The starting design was a 63-residue minibinder that laid two helices and their connecting loop against a bacterial hydrogenase, possibly represented here by a single domain.

Target sequence: MPEVELEPEERNKVDKIISRYDGDREILIPILQDITTEFNWLPPGTLARVSETKQIPIEHILRIATFYKAFSLKPRGKHIITVCVGTACHVKGAQRILDRLERELGIQTGETTPDMRFTLEAVRCLGCCGLAPVVTVGEELFGQMNPAKAAAMIDRYQE

Starting binder: QKYMSKKELEEMFEKLKKNIDYEYAVEYFDFISKFMLKKNGDEDSEKAQEFKKNVEETKKKLQ

All structures and effects reported here were computed with a structural model and, although plausible, remain untested.

On the binder's second helix, Y28, F31, I32 and F35 covered a largely nonpolar surface that included target P44, L47, A48, I58 and L62. The first helix ran past target E59, R63 and T66, and binder I20, in the loop, rested on target L73 and K74. Each trial modified, and was compared with, the best design so far, termed the incumbent.

In trial 1, K15→D/Y28→L was superior by the score and became the incumbent. Aspartate removed a positive charge near target R63, plausibly relieving repulsion. Leucine retained target P44 and L73 but gave up L47, L62 and a hydrogen bond to the L42 backbone. Neither substitution was tested alone.

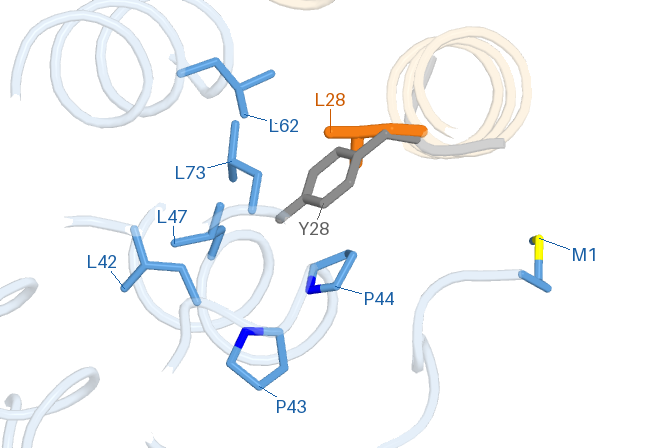
Y28→L near target L42, P44 and L73, with the old side chain gray, the new one orange and target residues blue. In every panel, a dashed line is a polar contact in that particular model; the description keeps to bonds found in a majority of the models.

Trial 2, M4→R/L16→T/I32→W/M36→W, was expected to reduce affinity greatly. Binder I32 and M36 had both rested on target I58, and the variant could not be placed reliably. Two adjacent tryptophans may have crowded that surface, although the other substitutions could also have contributed.

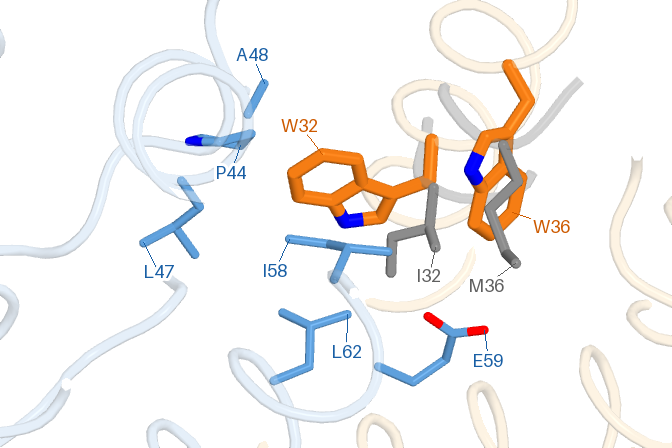
I32→W/M36→W beside target I58, E59 and L62.

The predicted effect of L16→D/F35→S in trial 3 was strongly negative, and no dependable binding mode emerged. Serine removed the ring that had covered target A48, S51, E52 and I58. Binder L16 had only grazed the target, so a charge there may instead have disturbed the binder's own fold.

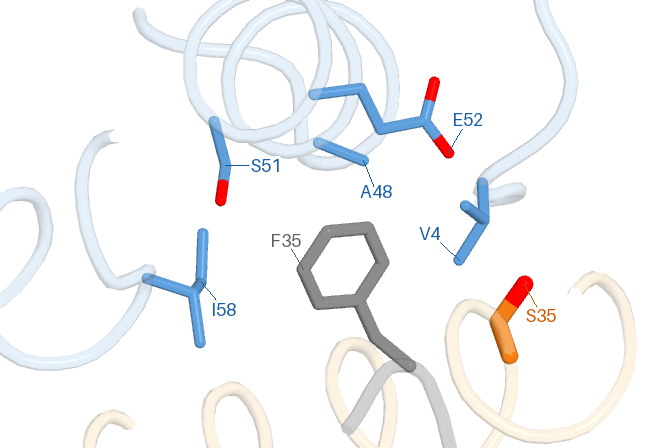
F35→S with target A48, S51, E52 and I58.

With L28→S/M36→R, trial 4, predicted binding was sharply reduced. The binder shifted, and R36 formed a salt bridge with target E59 in place of methionine's contact with I58. Serine lost leucine's packing against target P44 and L73, suggesting that charge pairing could not replace nonpolar coverage.

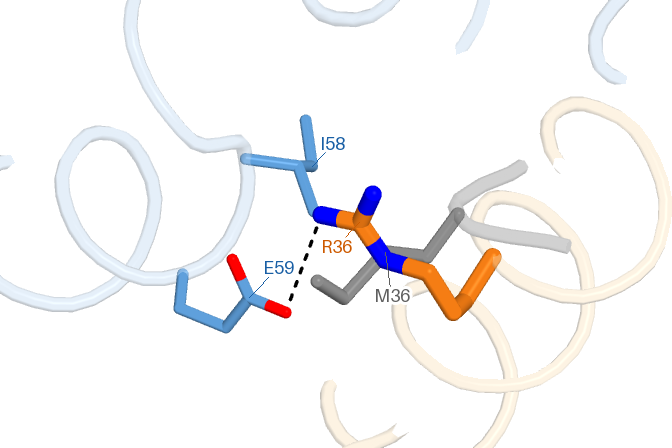
M36→R next to target I58 and E59.

Trial 5, N19→L/F31→L, was far inferior by the score. Binder N19 had lain against target T66, and F31 against target V4, P44 and A48. The variant's placement was uncertain; losing the aromatic ring was a plausible cause, but was not isolated.

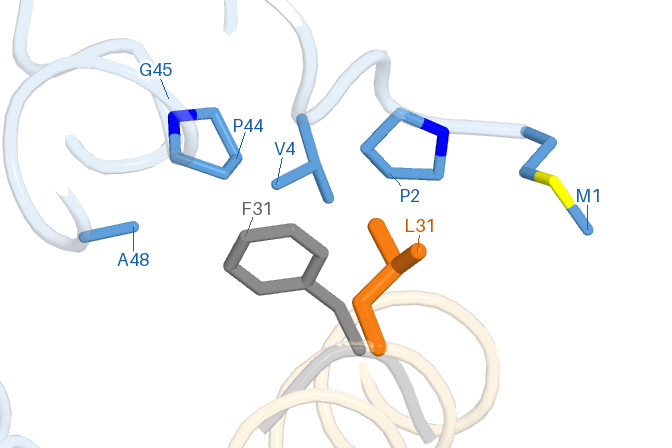
F31→L near target V4, P44 and A48.

In trial 6, I20→V was expected to enhance affinity and was carried forward. The smaller loop residue met target L73 and K74 just as isoleucine had, so the contacts did not explain the gain.

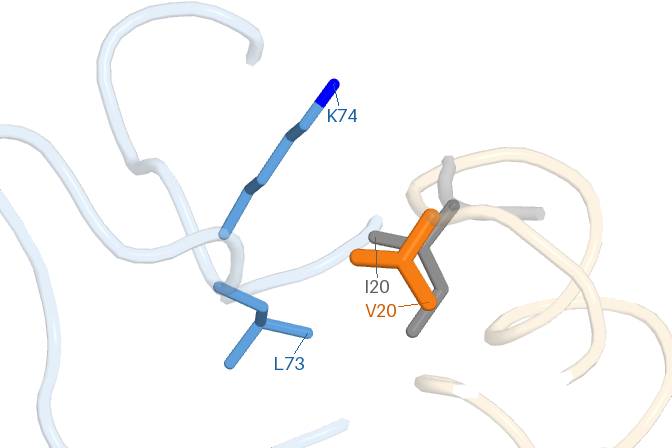
I20→V beside target L73 and K74.

For M4→A/M12→W/V20→K/I32→V, trial 7, the predicted effect was large and negative. In an altered pose, binder W12 reached target R63, but V32 lost target L62, and K20 left target L73 and K74 for T66, K69 and the F71 backbone. A charged loop residue may have suited the L73 surface poorly.

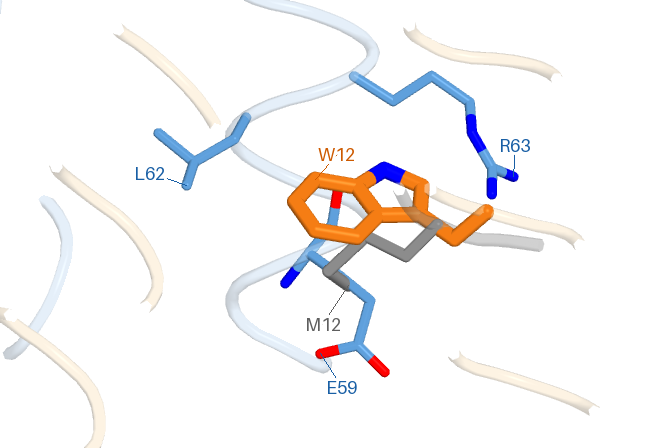
M12→W with target E59, L62 and R63, the old binder superimposed on the new pose.

Predicted binding improved in trial 8 with V20→L/Y24→D/E27→D/L28→W, which became the incumbent. Where leucine had touched target P2 and P44, W28 spanned target M1, P44, L47, L62 and L73 and hydrogen-bonded to the L73 backbone. Binder L20 and D27 kept their main partners, while D24 lost target P75. The indole, broad and able to donate a hydrogen bond, offered a likely explanation, though its contribution was not separated.

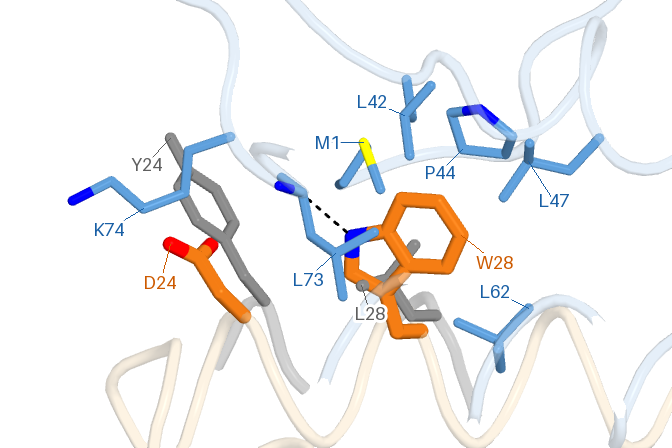
L28→W/Y24→D among target M1, P44, L47, L62, L73 and K74.

Trial 9, E11→Q/M12→Y/D27→Y/K39→N, was inferior by the score. Binder Y12 lost target L62 while bonding to the E59 backbone, and Y27 moved its backbone hydrogen bond from target M1 to P2. Binder positions 11 and 39 were peripheral. No single cause was evident.

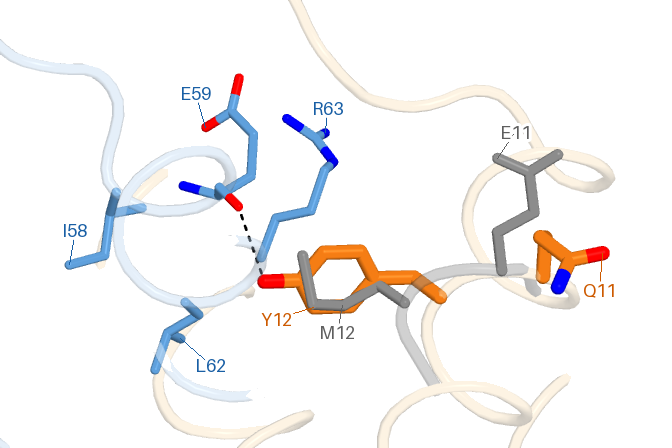
M12→Y/E11→Q near target E59, L62 and R63.

D27→V, in trial 10, left predicted binding essentially unchanged and was not adopted. Valine gave up both the packing and the backbone hydrogen bond with target M1, implying that these terminal contacts added little.

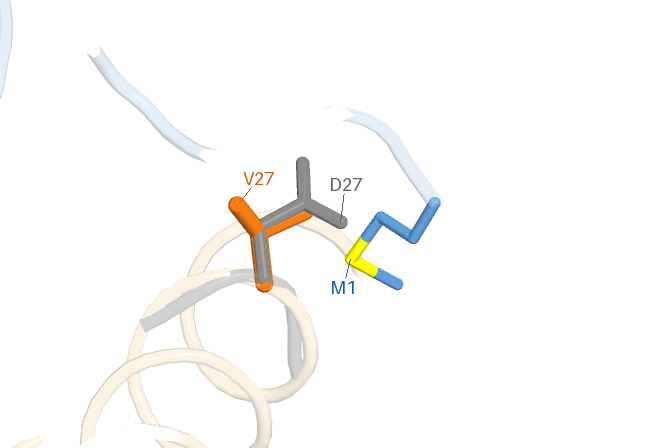
D27→V beside target M1.

In trial 11, L20→G/D27→I/W28→Y/F35→Y was expected to reduce affinity substantially. Binder G20 and I27 made no lasting contact, Y28 lost target M1 and bonded to the backbone of L42 instead of L73, and Y35 lost target S51 and E52. Since position 27 had seemed dispensable, the other three substitutions were likelier causes.

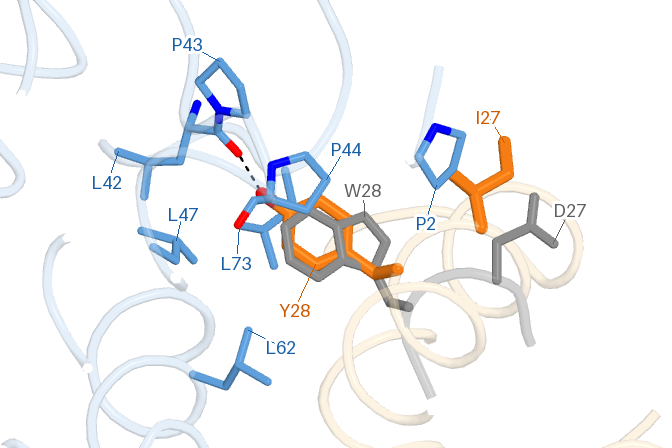
W28→Y/D27→I with target L42, P44, L47, L62 and L73.

The predicted effect of trial 12, M12→D/D27→E, was neutral, and the incumbent stood. Binder D12 exchanged packing on target E59 and L62 for a salt bridge with R63, while E27 still held target M1. The ion pair, or binder L16 newly meeting target L62, may have offset the loss.

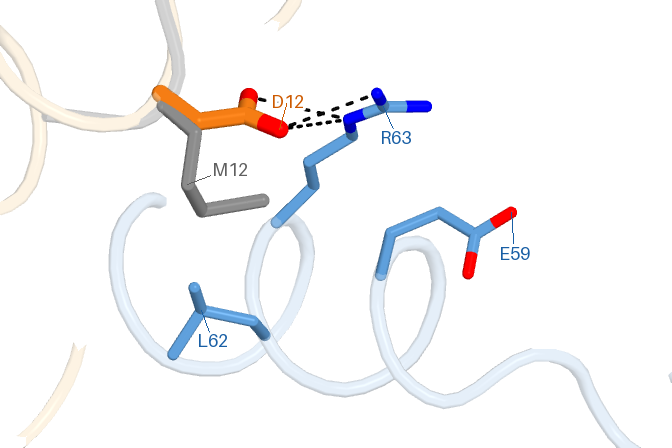
M12→D near target E59, L62 and R63.

Trial 13, N19→H/I32→Y, was about equal by the score and was not retained. Histidine stayed against target T66 without asparagine's backbone hydrogen bond, and tyrosine reached target I58 as well as L62. Position 32 apparently had room for a ring.

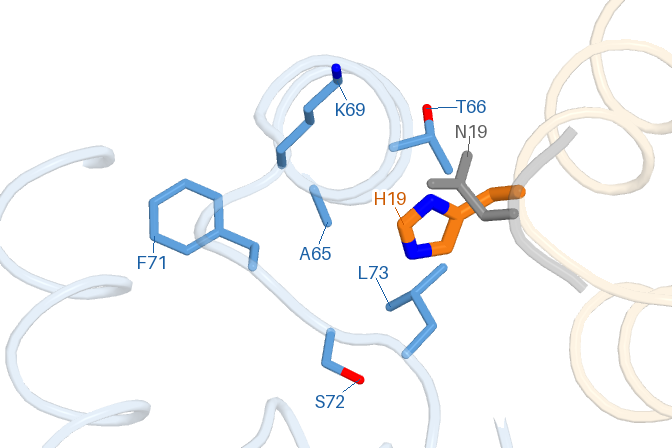
N19→H alongside target T66, K69 and L73.

Tested alone in trial 14, E11→Q was expected to leave affinity about the same and was not kept. Only a glancing contact with target R63 disappeared, suggesting that the decline in trial 9 involved the other substitutions.

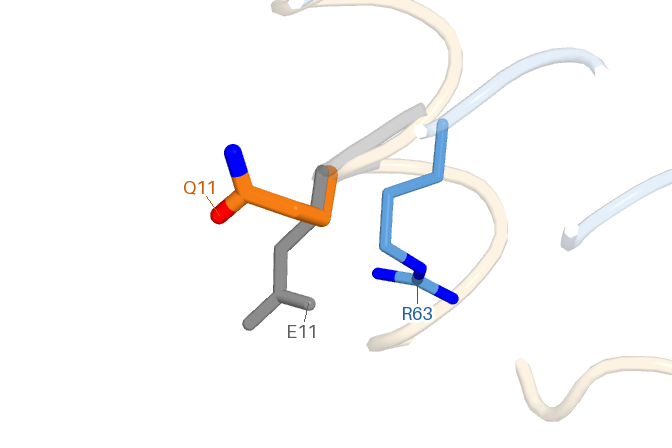
E11→Q next to target R63.

With M12→I/L20→I/D24→L/I32→F in trial 15, predicted binding was effectively unchanged, leaving the incumbent in place. Binder L24 settled on target P2, K74 and P75, and F32 added target I58 and E59. Meanwhile, binder I12 withdrew from target L62 and I20 from target K74, so gains and losses may have cancelled.

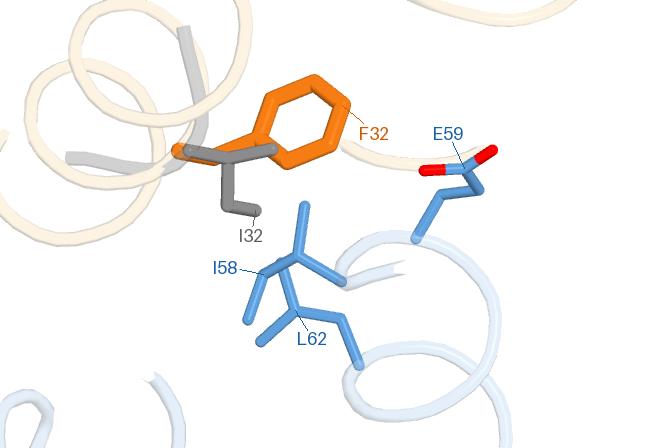
I32→F with target I58, E59 and L62.

Trial 16, N19→T/D24→K, had no appreciable predicted effect and was set aside. Threonine only brushed target T66, losing the backbone hydrogen bond, and lysine found no regular partner. Neither that bond nor the charge at binder position 24 appeared essential.

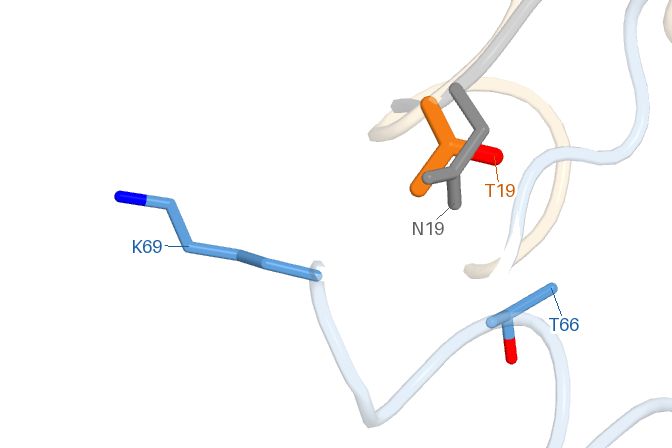
N19→T beside target T66 and K69.

In trial 17, L20→Q was markedly inferior by the score. Glutamine left target L73 and K74 and hydrogen-bonded to the backbone at target T66, Y68 and F71; the binder moved, and its M12 lost target L62. This lone substitution suggested that a nonpolar residue here held the binder in register, a role that new hydrogen bonds did not fill.

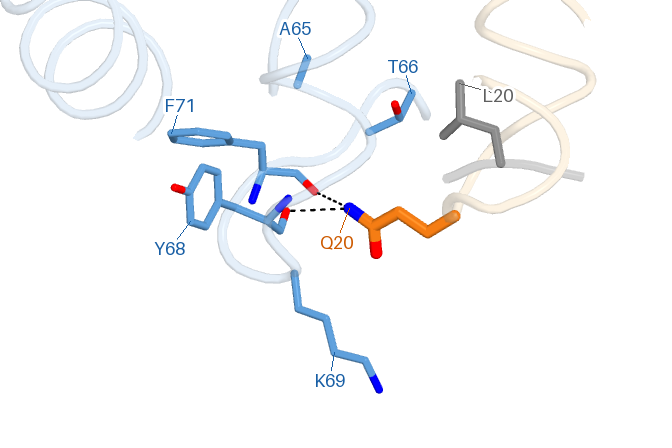
L20→Q near target T66, Y68, K69 and F71, the old binder superimposed on the new pose.

For L20→V/W28→H/F31→Y/K39→E, trial 18, predicted binding was greatly reduced, and no trustworthy pose was obtained. Valine had been accepted earlier, and binder K39 had scarcely met the target. The likelier causes were the smaller, more polar histidine and the hydroxyl added to a ring that had covered target P44, A48 and I58.

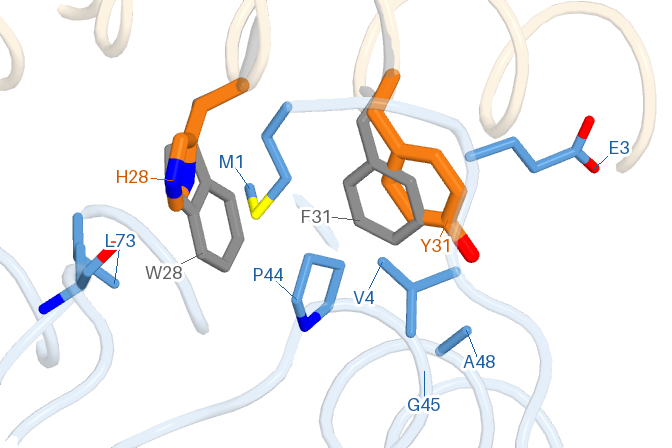
W28→H/F31→Y with target P44, A48 and L73, the variant superimposed on the earlier design's pose.

The best design overall came from trial 8. It carried K15→D/I20→L/Y24→D/E27→D/Y28→W relative to the start and was far superior to it by the score.

Final binder: QKYMSKKELEEMFEDLKKNLDYEDAVDWFDFISKFMLKKNGDEDSEKAQEFKKNVEETKKKLQ

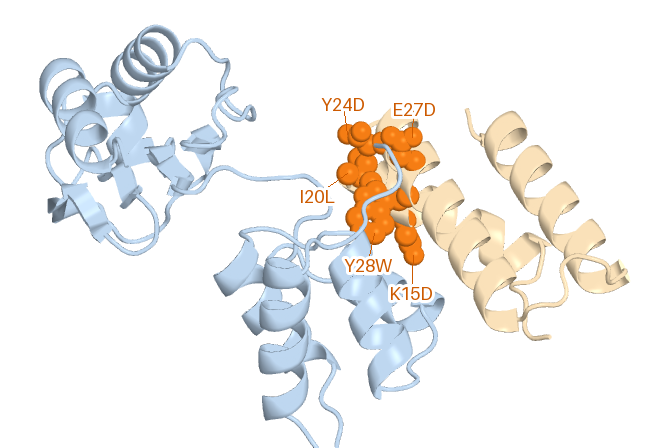
The final complex, with the target pale blue, the binder pale orange and side chains that differ from the start as orange spheres.

Taken together, the predictions favored a binder that covered target P44, L47, A48, I58, L62 and L73 with nonpolar side chains. Binder position 20 gave the clearest preference, for an aliphatic residue such as leucine, valine or isoleucine against target L73. The best modelled interface also rested on tryptophan at binder position 28 and phenylalanine at 31 and 35, although these were only varied in combination. Isoleucine, phenylalanine or tyrosine served at 32, and aspartate at 15 avoided a like charge near target R63. Binder positions 11, 19, 24 and 27 were more permissive. The predictions disfavored a polar residue at 20 and, less directly, glycine there, small or polar replacements for the three central aromatics, and paired tryptophans at 32 and 36. Added salt bridges and hydrogen bonds did not rescue predicted binding once the central nonpolar packing was lost.